Q: The target is a MazG-like family protein from Paenibacillaceae: MPKEMDVVKRAKVIEWLKTEVLDQVSRLFKAMWEGSTVRIGDCLASLVMSSYILGRRLGVSYRELDDLLIDKLRKHRKEGHQLEDWYQDISALEEHMRKR

The starting minibinder is: SVENADPEFEAIDREPDLAKAVDLAARLLASGLKSHFDAMMRDIRAGRMTPATFERHRRLLINFLDRFRRHLARVRRALEREIQ

Predicted starting complex, target first:
Amino acid sequence: MPKEMDVVKRAKVIEWLKTEVLDQVSRLFKAMWEGSTVRIGDCLASLVMSSYILGRRLGVSYRELDDLLIDKLRKHRKEGHQLEDWYQDISALEEHMRKR
Amino acid sequence: SVENADPEFEAIDREPDLAKAVDLAARLLASGLKSHFDAMMRDIRAGRMTPATFERHRRLLINFLDRFRRHLARVRRALEREIQ
């Protein structure tokens, strides 16, 4: 019974985290129309935070997500990506992650 | 569409299964955003994107997102009560 209740609680927390993501996406699109760089940054930071925490609740550790992100950037830079072709954004983000 | 979402919002409000309510909300947001971008592209391609048309699209999306956030907040609070 205690383990079963913990599973139910974890499932509800995951649903709550989904609503957090949906709320921040909604806020982001509104902030983009309003041109508020401060609010855009706040929403993006919240989405990054929620991605890590949701990942953790679903079995992806913080370290594993970092490694996956770095691997994704390296793969896209090597194989090609529209954002790299347009703005070199893949390379810029990879360099940023390396300096951290 | 962002103009005619009353049935979808009512479905979220009426859904007693909170996980299903979250799923309905996710689908509504995705369809609303897609409808908005598709409508803007239609006006751009047709040469109808004037300042007035741009402002109408802006107002419709903002109104939809404000409403969506209110309905989502009710689902979030219900989840918080069940977690506690």

A: All structures and changes in binding discussed here are computed predictions, not measurements.

Q: Binder F68, on helix 3, rests against target L22. What does F68M do?

A: It scores below the parent, the best design so far, and is dropped. The methionine only grazes target S26, and binder R76 loses its hydrogen bond to target T19. The ring probably fills the space beside target L22 better than a flexible chain.

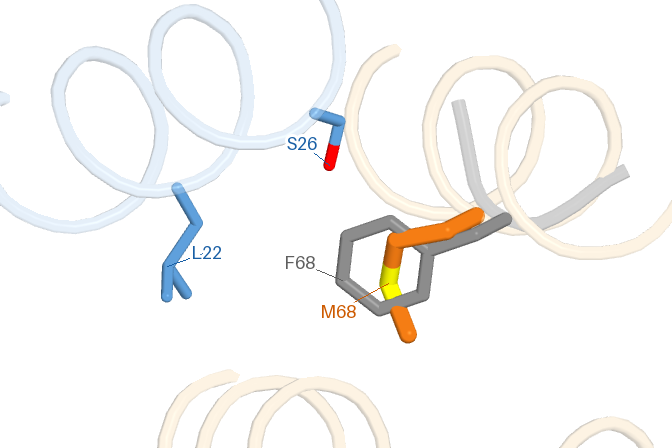
F68M near target L22 and S26, with the old side chain gray, the new one orange and target residues blue. Throughout, dashed lines are the polar contacts of just the one model drawn; some don't hold up in repeat predictions, and the text doesn't count them.

Q: What about F68Y+E80S? Besides the ring beside target L22, this changes a helix 3 glutamate that touches and hydrogen-bonds to target W16.

A: The pair is computed to be unfavorable. The tyrosine only brushes target L22 and S26, while the serine keeps the hydrogen bond to target W16 but loses the packing. Looser contact at either site could be responsible.

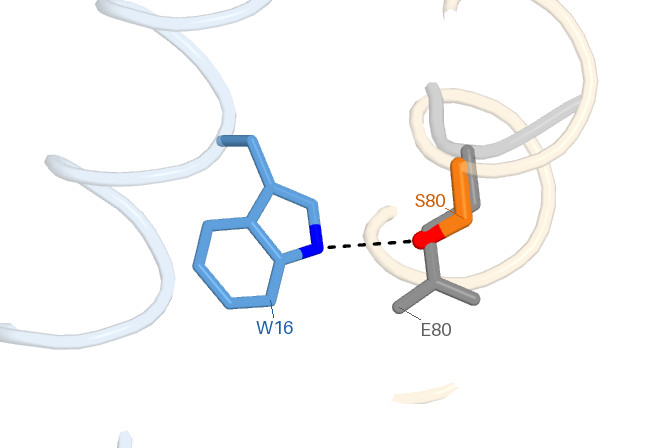
E80S beside target W16.

Q: Binder L72, on helix 3, lies against target T19, L22 and D23. How does L72E fare?

A: It scores below the parent. Of those target residues, the glutamate retains only D23, which shares its negative charge. Lost hydrophobic contact and repulsion probably both contribute.

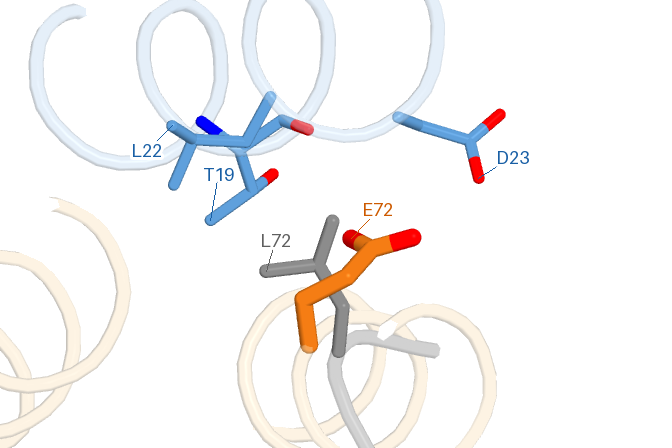
L72E with target T19, L22 and D23.

Q: One turn along, binder R76 touches target W16, hydrogen-bonds to T19 and forms salt bridges with E20 and D23. What happens with R76K?

A: It comes out about level, and the parent stays. Lysine still reaches target W16 and T19 and pairs with E20, but loses the hydrogen bond and the D23 bridge. A long, positive side chain seems to be enough here.

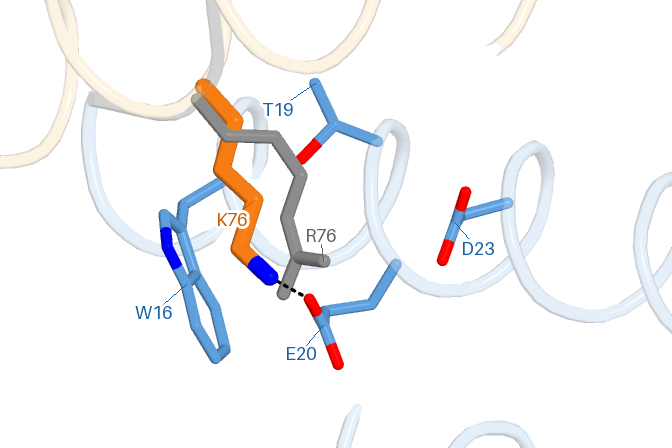
R76K among target W16, T19, E20 and D23.

Q: On helix 2, binder A19 touches target E15. And A19L?

A: That variant scores far below the parent, and the prediction cannot place it reliably on the target. Leucine may be too bulky for the spot, though there are no dependable contacts to confirm it.

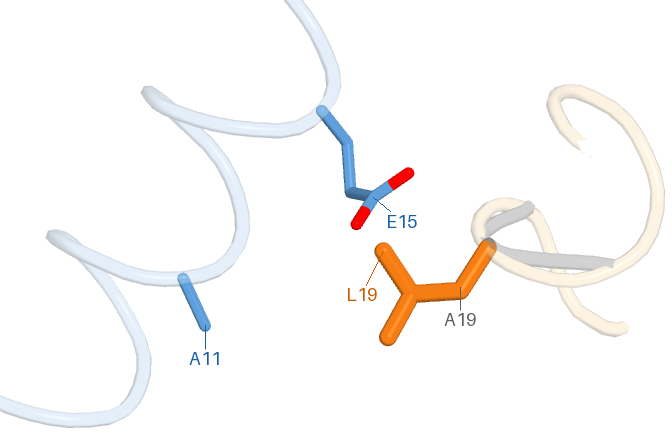
A19L, overlaid on the parent's pose, near target A11 and E15.

Q: A26G+L72R changes a helix 2 alanine touching target L22, plus the leucine against target T19, L22 and D23. What follows?

A: It is computed to be strongly unfavorable, with no trustworthy binding arrangement. Glycine can destabilize a helix, and arginine brings charge to a partly hydrophobic patch, so either could be at fault.

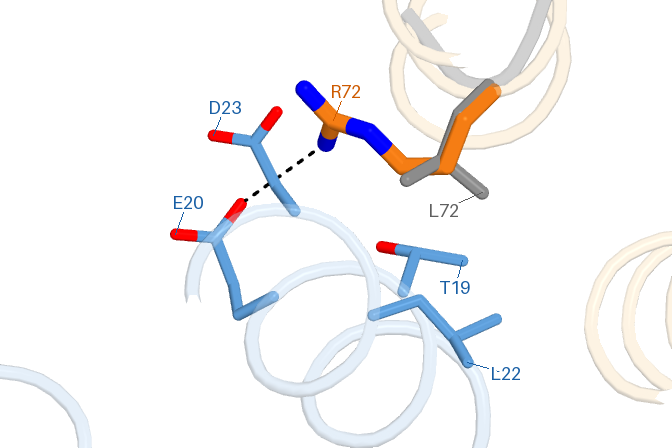
L72R with target T19, E20, L22 and D23.

Q: Toward opposite ends of helix 3, binder F54 meets target W33, and binder I83 meets target K9, K12 and V13. How does F54I+I83Y compare?

A: It scores below the parent. The isoleucine still touches target W33, while the tyrosine shifts to target V8 and K12. Binder L79 also loses contact with target W16. The larger ring may unsettle that end, but its effect cannot be separated from that of F54I.

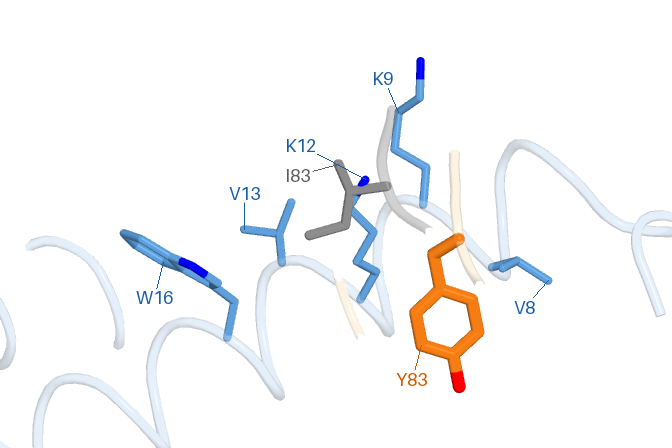
I83Y with target V8, K9, K12, V13 and W16.

Q: What of R76N+L79F? The arginine bridges to target E20 and D23, and the leucine, also on helix 3, contacts target E15 and W16.

A: This falls far below the parent, and the binder's position becomes uncertain. Asparagine is short and neutral, so it cannot form those bridges, and phenylalanine may crowd target W16. Both explanations are tentative.

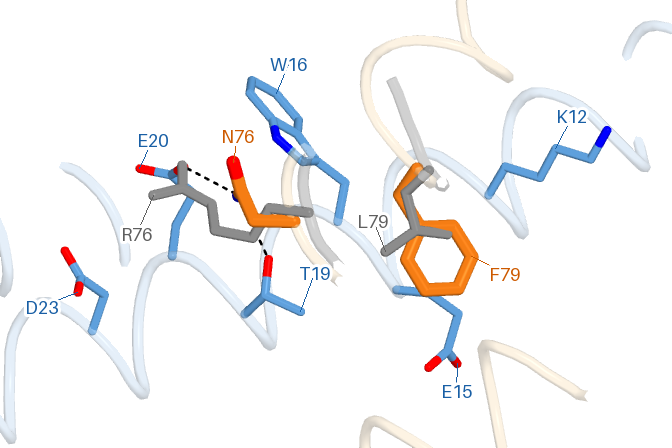
R76N+L79F with target K12, E15, W16, T19, E20 and D23.

Q: Binder H36, on helix 2, touches target W33. Binder R69, on helix 3, pairs with target D23 and lies against S26 and the positive R27. What does H36N+R69E give?

A: It scores above the parent and takes its place. The asparagine has no lasting target contact. The glutamate hydrogen-bonds to target S26 and forms a salt bridge with K30, although it sits near the negative D23. These new bonds may help, but one repulsion replaces another, and neither edit can be credited alone.

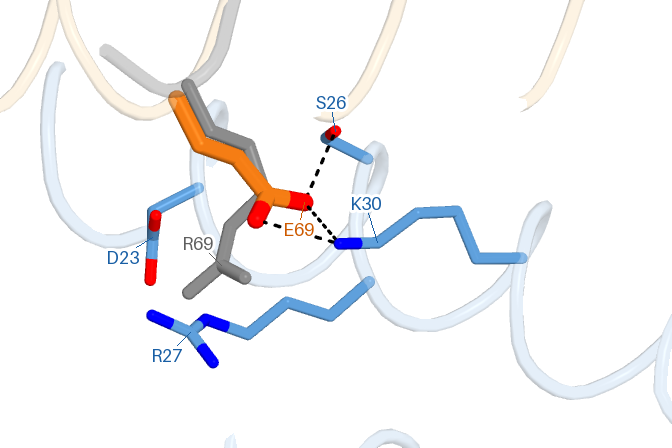
R69E with target D23, S26, R27 and K30.

Q: On this new parent, F54R+E69R replaces the ring touching target W33 and the glutamate bonded to target S26 and K30. What is the result?

A: There is little change, so the parent is kept. Binder R54 still lies against target W33, and binder R69 recovers its bridge to target D23 along with its closeness to R27. Position 69 may accept either charge because both kinds of partner are nearby, though the two edits could also offset each other.

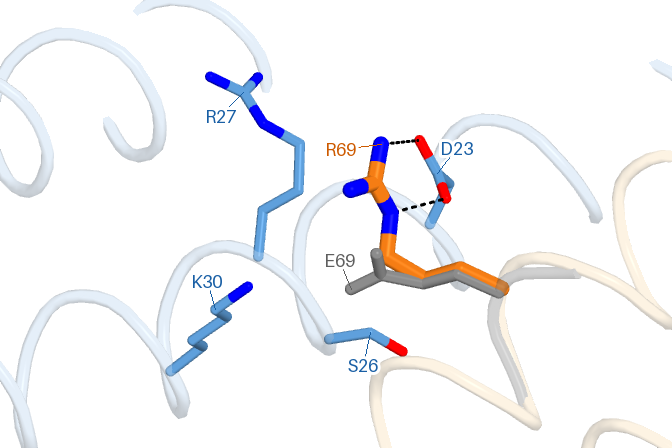
E69R with target D23, S26, R27 and K30.

Q: How about A26L+E82Y? The alanine touches target L22, and the glutamate, near the end of helix 3, forms a salt bridge with target K12.

A: The combination is computed to be very unfavorable, and no reliable complex emerges. Leucine may overfill a close approach between helices, while tyrosine gives up the charge that pairs with target K12.

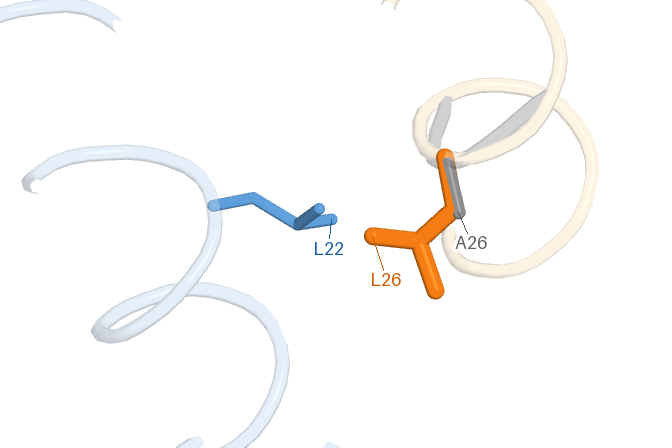
A26L, overlaid on the parent's pose, beside target L22.

Q: And A26L+I62D, which changes that same alanine and a helix 3 isoleucine now touching target K30?

A: It scores far below the parent. The leucine does contact target L22, while the aspartate lands near the like-charged target E34. Repulsion is a plausible cause. Every variant changing binder A26 fares badly, but each carries another edit, so the need for alanine is only suggested.

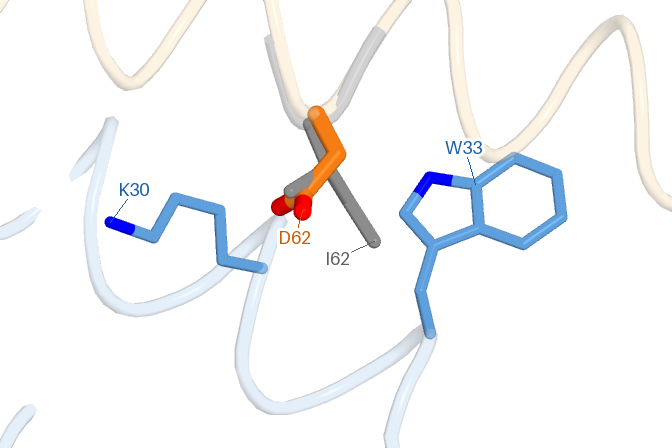
I62D with target K30 and W33.

Q: Binder R76 now touches target W16 and bonds to T19 and E20, while binder L79 contacts target E15 and W16. Where does R76Y+L79A land?

A: Far below the parent, without a dependable placement on the target. Tyrosine lacks the positive charge for target E20, and alanine offers W16 much less surface. Either loss could explain it.

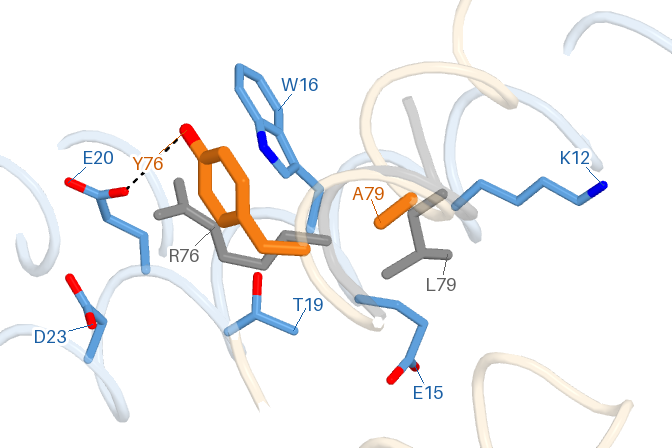
R76Y+L79A with target K12, E15, W16, T19, E20 and D23.

Q: Binder F54 leans on target W33. What does F54Y do by itself?

A: It is computed to be favorable and is carried forward. Tyrosine keeps the contact with target W33, and no new partner appears. Its hydroxyl might suit a partly exposed edge, but the contacts do not explain the gain.

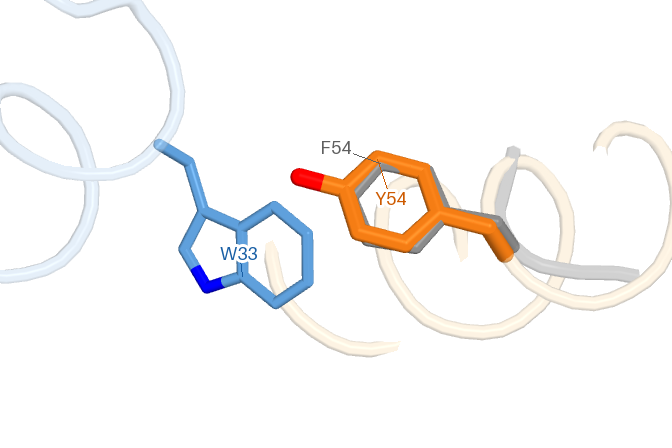
F54Y beside target W33.

Q: Binder R58 and L61, on helix 3, also touch target W33. What comes of R58K+L61A?

A: This variant scores above the parent and replaces it. Both new residues still touch target W33, which binder I62 now reaches too, and binder L65 regains a contact with target F29. Smaller side chains may let the helix settle closer, although their separate contributions are unknown.

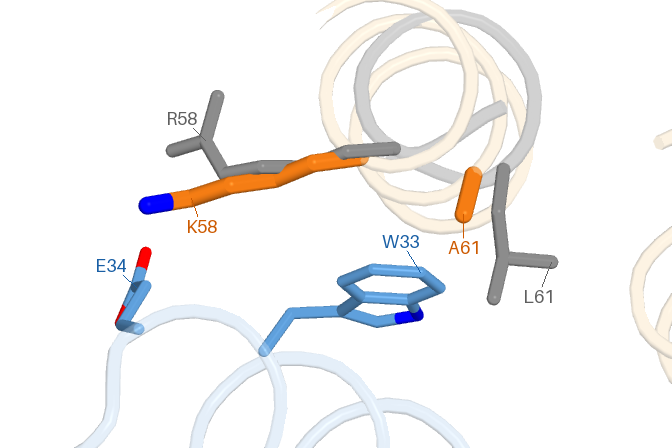
R58K+L61A with target W33 and E34.

Q: A61V+L72S alters that new alanine beside target W33 and the leucine against target T19, L22 and D23. How does it do?

A: It is computed to be strongly unfavorable. Valine keeps the target W33 contact, but serine trades the leucine's packing for a hydrogen bond to target D23, and binder L65 loses target F29. New salt bridges elsewhere do not compensate. As with L72E, lost hydrophobic contact is a likely cause, though valine may contribute.

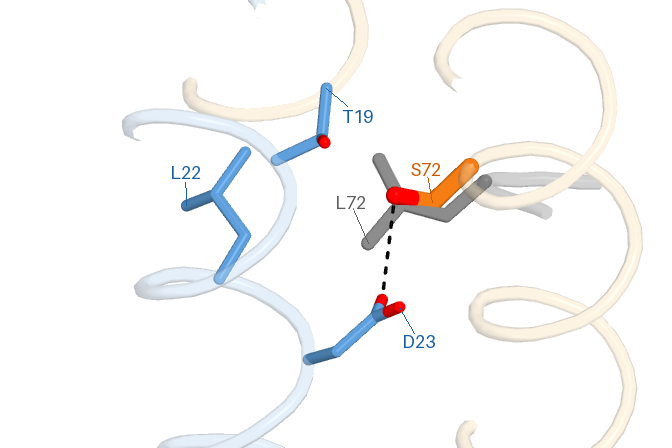
L72S with target T19, L22 and D23.

Q: Binder F68 now contacts both target L22 and S26. What about F68Y alone?

A: It roughly ties with the parent, which keeps its phenylalanine. Tyrosine holds target S26 but loses L22, and binder E69 gains contact with target R27. Either ring seems acceptable, hinting that E80S caused the earlier drop, though that was on a different parent.

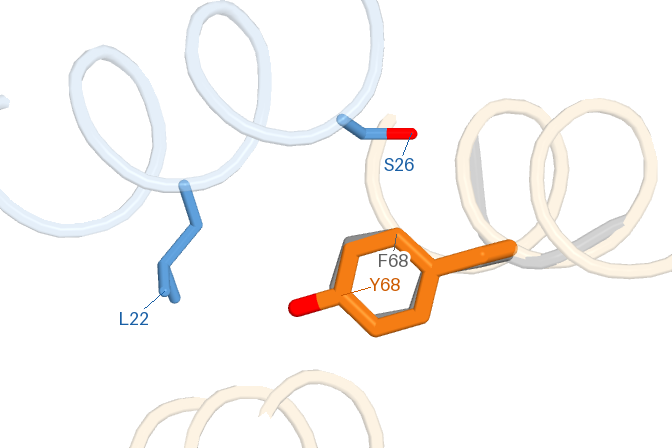
F68Y with target L22 and S26.

Q: Binder L33, on helix 2, meets target F29, and binder L79 meets target E15 and W16. What happens with L33R+L79N?

A: The variant scores far below the parent. Arginine still reaches target F29, but asparagine only skims W16, and binder L29 loses target L22 and V25. Polar replacements appear to loosen the hydrophobic packing of both helices, with neither edit singled out.

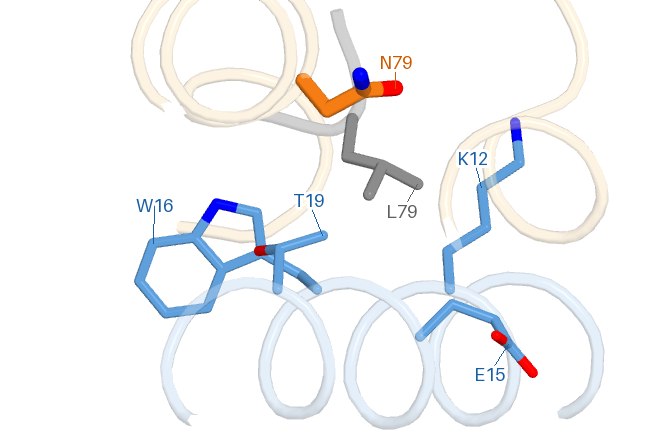
L79N with target K12, E15, W16 and T19.

Q: On helix 3, binder V75 has no consistent target contact, while binder I83 touches target K9, K12 and V13. How does V75N+I83L fare?

A: It is computed to be highly unfavorable. Asparagine makes slight contact with target T19, leucine exchanges target K9 for W16, and binder L29 loses target L22. These modest shifts do not readily explain so large a drop. Asparagine might disturb the binder's own fold.

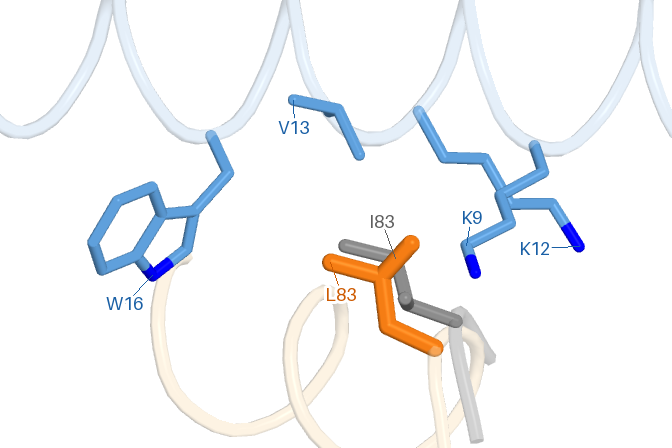
I83L with target K9, K12, V13 and W16.

Q: Which design is best overall?

A: The one carrying H36N+F54Y+R58K+L61A+R69E, which scores far above the start and has a confidently predicted interface.

Its sequence is: SVENADPEFEAIDREPDLAKAVDLAARLLASGLKSNFDAMMRDIRAGRMTPATYERHKRLAINFLDRFERHLARVRRALEREIQ

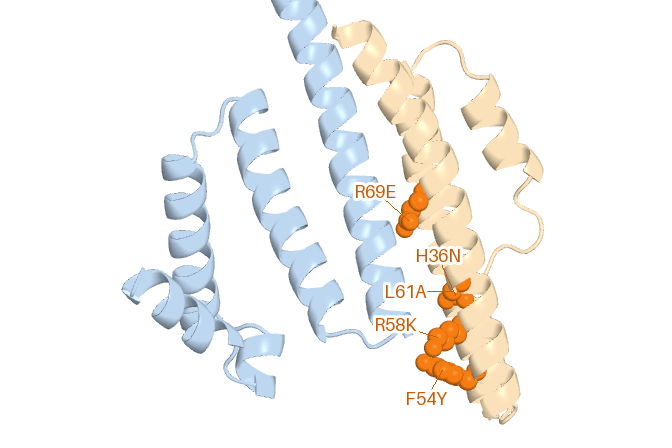
The final complex, with the target pale blue, the binder pale orange and side chains that differ from the start as orange spheres.

Q: What does this target want from a binder?

A: The predictions favor a hydrophobic strip along the target helix running from W16 through L22 and F29 to W33. Binder V22, L29, L33, L65, L72, L79 and I83 supply much of it, with an aromatic ring at 68. Alanine is preferred to leucine at binder position 19, and probably at 26.

Around target W33, they favor binder Y54 and the smaller pair K58 and A61. Along the polar flank, they favor a long positive residue at binder position 76 facing target E20. The best design also pairs binder D66 and E69 with target K30, binder E80 with target W16, and binder E82 with target K12, though the charge at 69 appears flexible.

They disfavor an acid at binder position 72, beside target D23. Less certainly, since the evidence comes from paired edits, they also disfavor an acid at binder position 62, a neutral residue at 76, and polar replacements at 33, 75 or 79.